The target is the protein component of ribonuclease P from Gammaproteobacteria.

Target sequence: MTEYCFPRHVRLLNAGDYQSVFNDTSSKVFAGEFLLLARKRDDDQTRLGLIVSKKTDKRAVGRNRIKRLVRDSFRHHKIPLSGLDIVFLARHGIKELENADLHNRLDKAWDQLAKKALKPTQNKKRDQSRQK

Starting minibinder: NELLEKKLSKKEVIKIFKKMKKALRKAKGNGEKAMDTFISAIEFLIDNKKAGNISKKVSSKLMKELIELAEENGIDIFQ

Here is the predicted structure of the unmutated complex.
């Protein structure tokens, strides 16, 4: 079940994949109890890596709950996130968020991340219009 | 409106980053502090690269050092 909803081709798979996001972060979203980092890819694929450490929640069921909620939310946002490699980092306090609260914050955070990642500004022709 | 990032020299960035690494080592037995310190250090490097205070090459080197230190301190990054 989880394998079909979060297949291998949408996952960061190894240390190098995570390091590439850290080393070349083009956008980030800080959401209190978690952080999203993204780098731009050269293609239209989207991948997600999760860091939900035992240091954040010692219980396996707790970590799995967080991972499930993040993956479910991500699955519904893949199109706006096209062309990004993304790392989700769980912070202290995330285990205290109810499912609906975490889900709502994730939905907003994906949208913010996509907006930050989409475009370099291409805006210089606007300055000419002010001379009227 | 967010203020522009402070202009820090490369030396100042490295000095502050060394303090963050020391804090990460000291947080070894406290998992919550270790994770918070790790995330703060990642953000620090990203922000200073974006501000132009360190080059991509310097940022990548320091990031690799941070990841290796975090793994030595029991932060299970790659699972």

All structures and outcomes here are computed, and none has been checked by experiment.

## Binder position 36

D36E is predicted to stabilize the complex. In helix 3, the aspartate only grazes target R91 and H92, whereas the glutamate forms a salt bridge with R91. The extra methylene probably supplies the reach, outweighing the loss of packing between binder I39 and target L89. This variant becomes the parent.

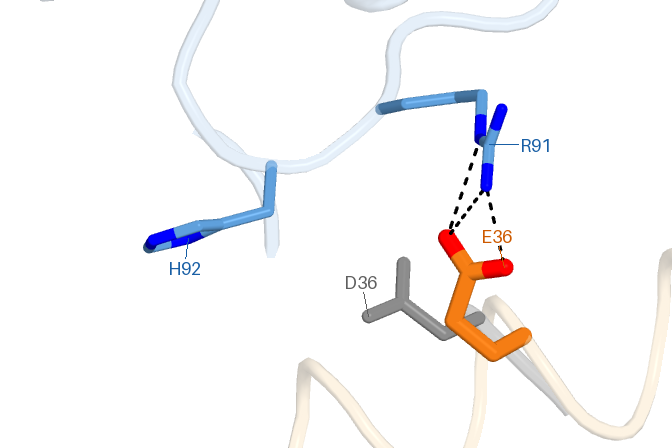
D36E beside target R91 and H92, with the old side chain gray, the new one orange and target residues blue. Dashes in these pictures mark polar contacts in a single prediction; the text follows the consensus of the predictions, so the two can differ.

## Positions 43, 56 and 64

E43H+K56F+K64I is expected to be a much weaker binder, with no reliable pose. In the parent, E43 pairs with target K28 and rests on F30, while K56 skims target D24 and K64 lies against Q19. Removing the acid opposite K28 is a plausible cause, though the helix 4 replacements could contribute. The parent stays.

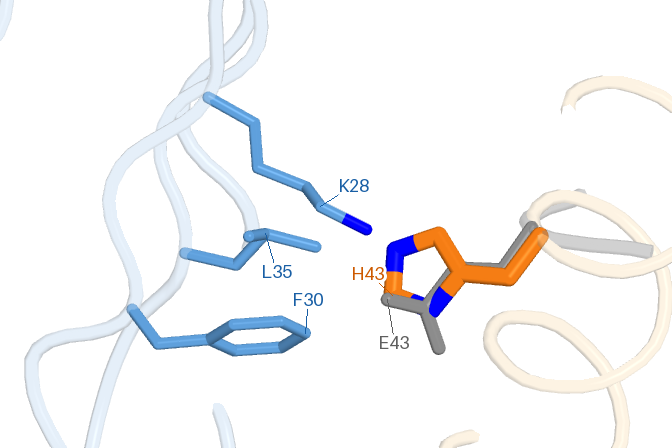
E43H laid onto the parent's pose, near target K28, F30 and L35.

## Positions 35, 63, 78 and 79

M35L+M63I+F78N+Q79N brings a large predicted gain. Binder L35 settles against target V52, S53 and A90, where methionine made little contact. I63 keeps the packing on target F22 and adds Q19 and N23. In the tail, N78 gives up phenylalanine's packing on target N14, A15 and Y18, and position 79 remains loosely engaged. The branched side chains may fit better, but no replacement is isolated. All four carry forward.

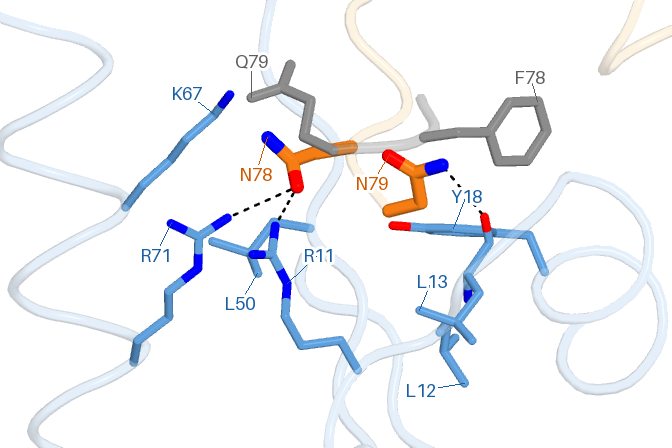
F78N and Q79N near target Y18, L50, K67 and R71, with the old binder laid onto the new pose.

## Positions 42, 46 and 75

I42L+I46V+I75V is predicted to be strongly deleterious. Binder positions 42 and 46 still pack on target F22 and T25, respectively, and 75 stays peripheral, so the local contacts explain little. Farther off, binder L35 trades target V52 and A90 for K55 and T56, suggesting that helix 3 sits differently. The variant is dropped.

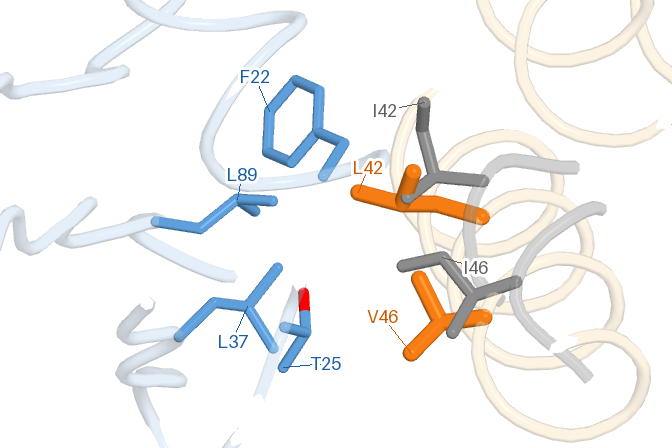
I42L and I46V with target F22, T25, L37 and L89.

## Positions 35, 36 and 78

L35M+E36D+N78F, which restores three starting residues, is predicted to destabilize the complex greatly. M35 contacts target I51 in place of V52, S53 and A90. D36 manages a salt bridge to target R91 but loses glutamate's packing there and its hydrogen bond to the H92 backbone. F78 packs on target Y18, F22 and I51, apparently without compensating. The parent is retained.

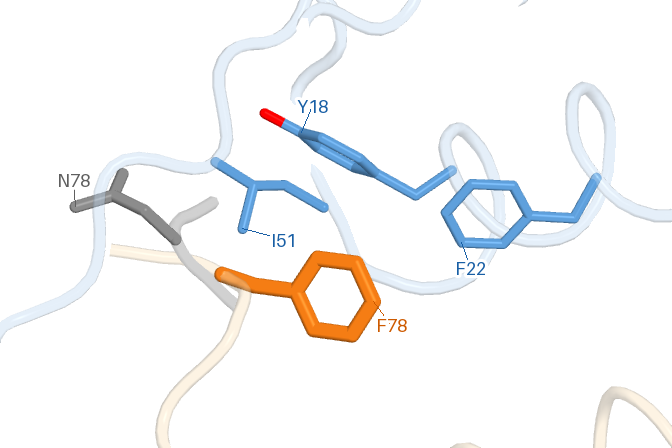
N78F beside target Y18, F22 and I51, with the old binder laid onto the new pose.

## Positions 38, 43 and 75

With F38Y+E43P+I75R the predicted loss is large, and no dependable pose emerges. The parent's F38 lies on target F22, I51 and L89, a greasy surface ill suited to a hydroxyl. Proline removes the salt bridge to target K28 and may distort helix 3, while R75 brings positive charge near target K54. Any of these could matter, and none is kept.

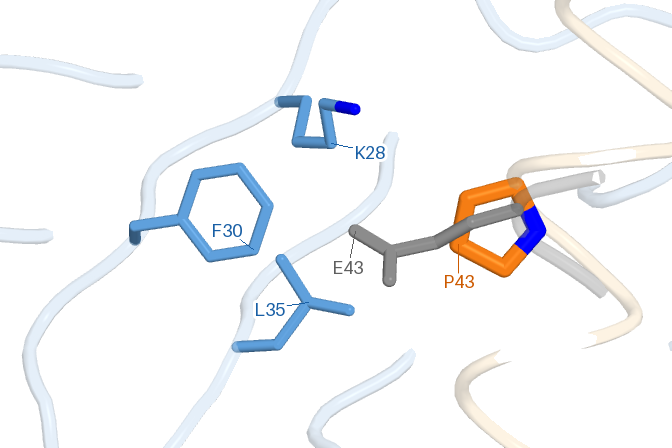
E43P laid onto the parent's pose, near target K28, F30 and L35.

## Positions 67, 75 and 76

I67M+I75V+D76E is expected to be a stronger binder. The flexible methionine in helix 4 extends isoleucine's packing on target Q19 and F22 to A15 and Y18. Binder E76 preserves the backbone hydrogen bond to target V52 and the salt bridge to K67, and also reaches R63. Position 75 stays marginal. Wider packing and added charge pairing could both help, and this is the new parent.

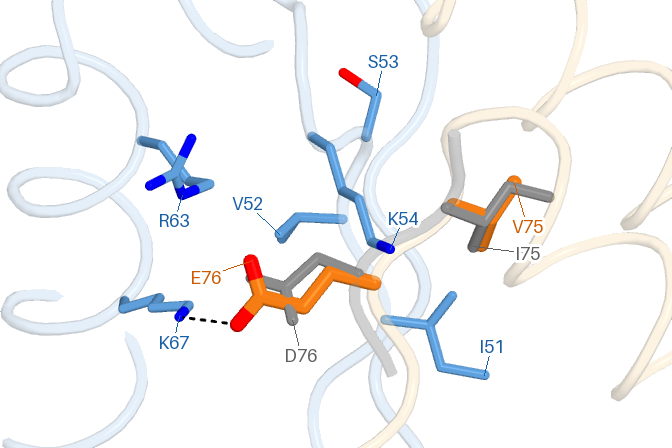
D76E and I75V beside target I51 through K54, R63 and K67.

## Position 32

E32D is predicted to be neutral. The aspartate hydrogen-bonds to target S53 and pairs with K95, whereas this parent's glutamate only brushes S53 and H92. Such polar contacts may do little more than replace interactions with water. The parent keeps E32.

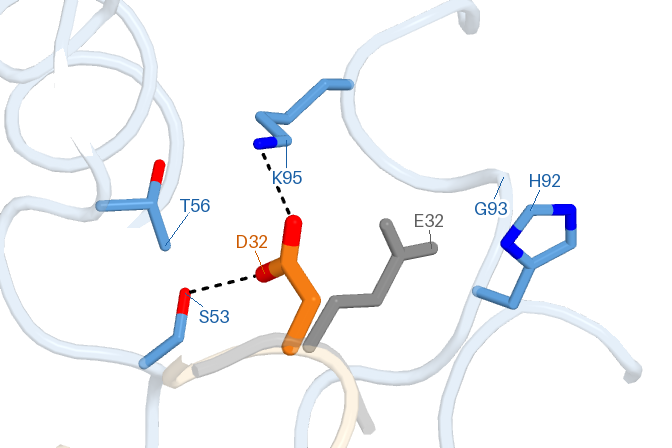
E32D among target S53, H92 and K95.

## Positions 38, 39 and 56

F38Y+I39F+K56Y is predicted to destabilize the complex, and the pose shifts. Binder Y38 largely loses phenylalanine's hold on target F22, I51 and L89. F39 adds target A90 to its contacts and Y56 packs on N23, but binder L35 leaves its usual site. The bulkier helix 3 residues may prevent close seating. The parent stands.

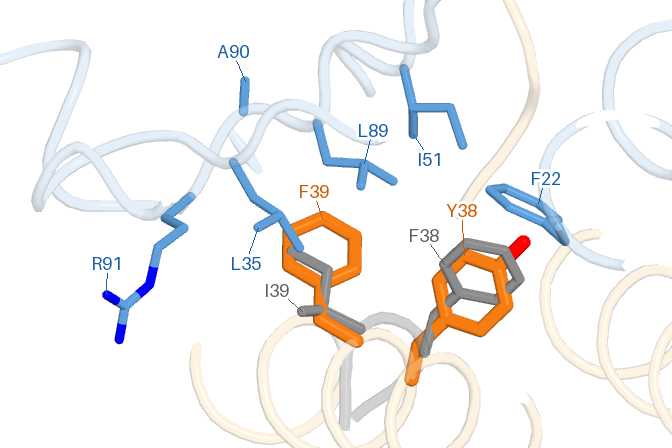
F38Y and I39F with target F22, I51, L89 and R91.

## Positions 5, 6, 16 and 76

E5I+K6R+I16E+E76D leaves predicted binding about the same. The first three positions, in helices 1 and 2, make no lasting target contact before or after. Binder D76 reproduces glutamate's contacts, including salt bridges to target R63 and K67. Either acid seems to serve, hinting that the earlier gain owed more to M67. The parent is unchanged.

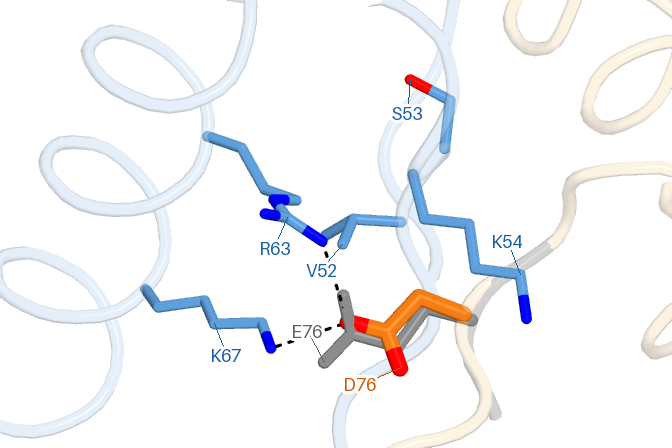
E76D beside target V52, K54, R63 and K67.

## Positions 60, 75 and 79

A large predicted loss follows S60Q+V75D+N79W. Binder Q60 packs on target N23 but lacks serine's hydrogen bond, and D75 drifts out of contact. W79, unlike the loosely held asparagine, packs on target A15, Y18 and I51. The pose shifts, and binder F38 loses target I51 and L89, so the tail's packing may compete with that of helix 3. The variant is set aside.

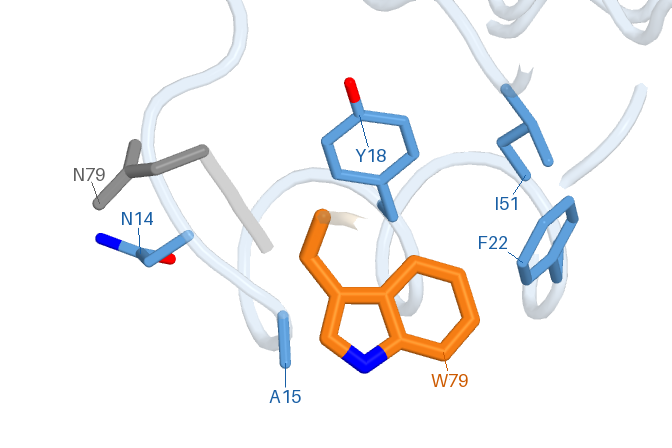
N79W near target A15, Y18 and I51, with the old binder laid onto the new pose.

## Position 64

K64S makes no appreciable predicted difference. Serine gives up most of lysine's packing on target Q19, while binder S59 picks up a hydrogen bond to target N23. The lysine contact looks dispensable or readily offset, though the parent retains it.

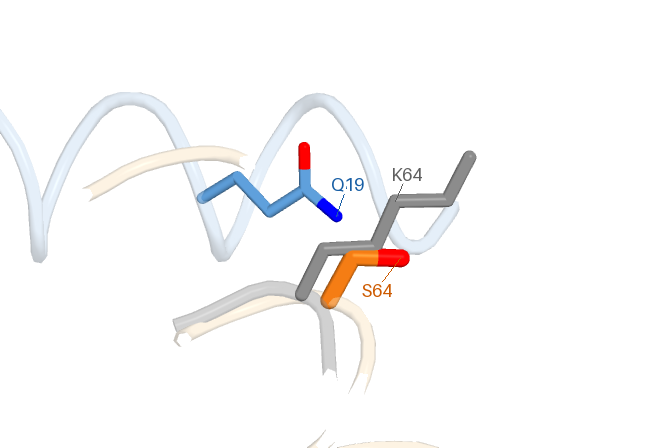
K64S beside target Q19.

## Position 31

G31S is predicted to be deleterious. Glycine in helix 3 sits just off target S53, while serine packs on K55 and hydrogen-bonds to its backbone. Elsewhere, binder E76 loses its salt bridge to target R63. Even a small side chain may disturb the fit against this target loop, so glycine stays.

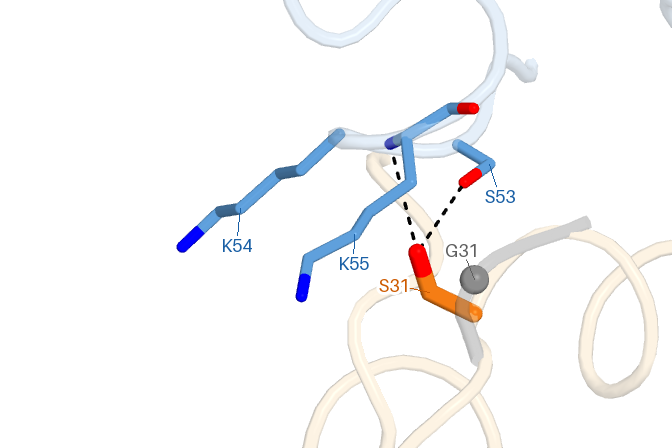
G31S against target S53, K54 and K55.

## Positions 5, 36, 46 and 77

E5D+E36K+I46V+I77L is expected to be a weaker binder. K36 loses glutamate's hold on target R91 and H92, plausibly through repulsion from the arginine. Binder L77 adds packing on target A15 but loses a backbone hydrogen bond to Y18. V46 keeps isoleucine's partners, and position 5 remains off the interface. The charge reversal is the likeliest cause, though not isolated, and the parent remains.

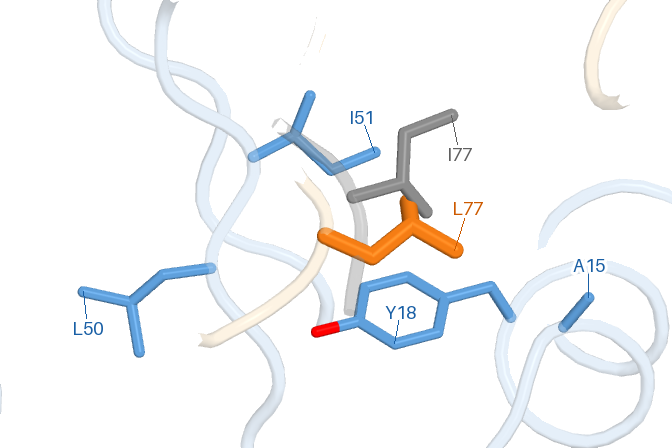
I77L with target A15, Y18, L50 and I51.

## Positions 32, 60, 63 and 75

E32P+S60A+I63M+V75P is predicted to destabilize the complex severely. Binder A60 cannot make serine's hydrogen bond to target N23, while M63 still packs on F22. P32 gains packing on target H92, and P75 on I51 and S53, yet binder L35 loses V52, S53 and A90. The rigid prolines may alter the fit on that side. Nothing carries forward.

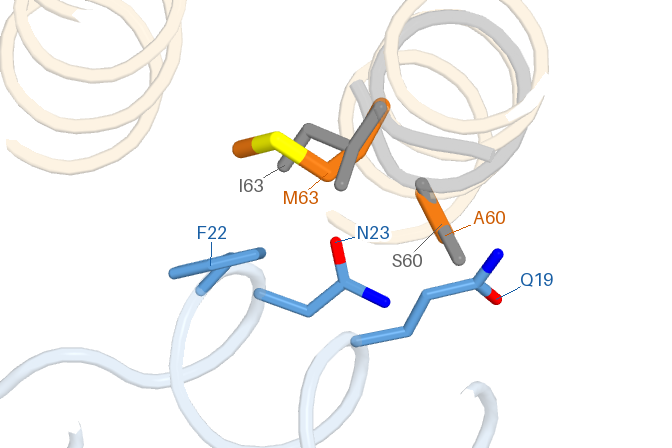
S60A and I63M beside target Q19, F22 and N23.

## Positions 36, 67 and 77

For E36D+M67Y+I77M, the predicted loss is large. The shorter D36 no longer reaches target R91. Binder Y67 covers the same target residues as methionine, and M77 keeps its packing but loses the backbone hydrogen bond to target Y18. Binder I46 also comes off target F22, perhaps because the tyrosine crowds this patch. The parent is kept.

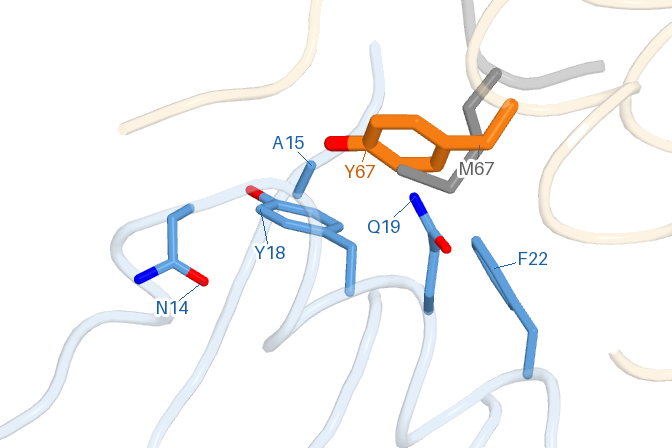
M67Y against target A15, Y18, Q19 and F22.

## Positions 36, 46, 49 and 78

E36G+I46L+K49A+N78D is expected to be a far weaker binder. Glycine abandons target R91 and H92, binder L46 loosens from target F22 and T25, and A49 loses a faint contact with N23. Binder D78, replacing an asparagine that rests on target N14, gains salt bridges to K67 and R71 and backbone hydrogen bonds to Y18 and L50. These apparently cannot offset the helix 3 losses, and the variant is discarded.

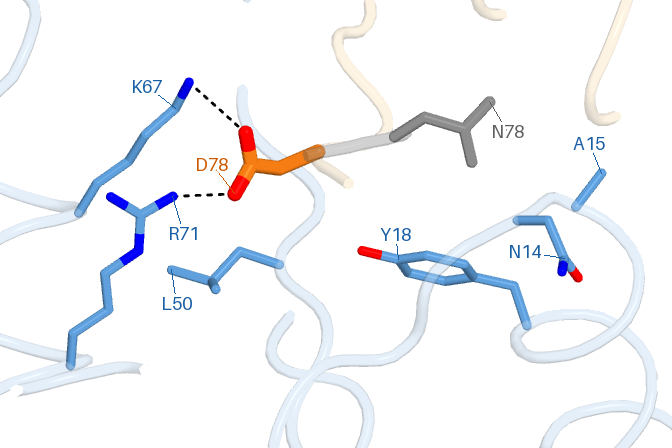
N78D with target Y18, L50, K67 and R71.

## Positions 5, 36, 67 and 71

E5L+E36L+M67Q+E71D is predicted to be highly deleterious, and its pose is too uncertain to read. Leucine cannot pair with target R91, and glutamine puts a polar group where methionine covers target Y18 and F22. The parent's E71 binds target K54 through its backbone, and E5 makes no steady contact, so positions 36 and 67 are the likelier causes. The parent stays.

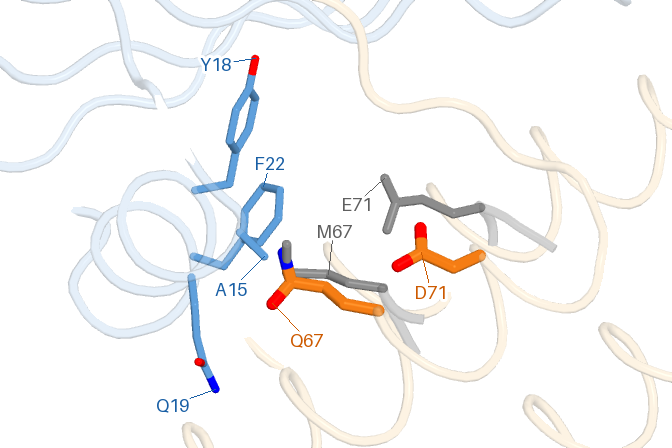
M67Q and E71D laid onto the parent's pose, with target A15, Y18, Q19 and F22.

## What this target wants

The best design carries M35L+D36E+M63I+I67M+I75V+D76E+F78N+Q79N. Its modelled interface is confident, and it is predicted to bind far better than the start.

Final minibinder: NELLEKKLSKKEVIKIFKKMKKALRKAKGNGEKALETFISAIEFLIDNKKAGNISKKVSSKLIKELMELAEENGVEINN

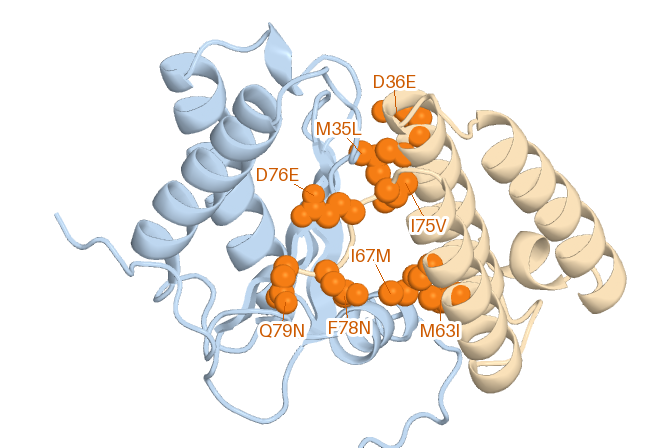
The final complex, with the target pale blue, the binder pale orange and side chains that differ from the start as orange spheres.

The predictions favor a hydrophobic center, with binder F38, I42, I46, I63 and M67 gathered around target F22. M67 extends toward target A15 and Y18, binder I39 covers target L89 and R91, and binder L35 sits against target V52, S53 and A90. Most of these preferences are inferred from combined replacements.

Around that center, the predictions favor acids facing the target's basic residues. Glutamate at binder position 36, opposite target R91, has the clearest support. Binder E43 pairs with target K28, and either acid at 76 can engage target R63 and K67. Binder S60 hydrogen-bonds to target N23, while the binder's tail uses backbone bonds to target V52, K54 and Y18.

The predictions argue against replacing binder G31 with serine and, less directly, against removing the acids at 36 or 43, introducing prolines at the interface, or placing tyrosine at 38 or large aromatics at the tail's end. Binder positions 32 and 64 tolerate the smaller residues tried. Extra contacts alone are a poor guide, since they often accompany a predicted loss when helix 3 gives up its own.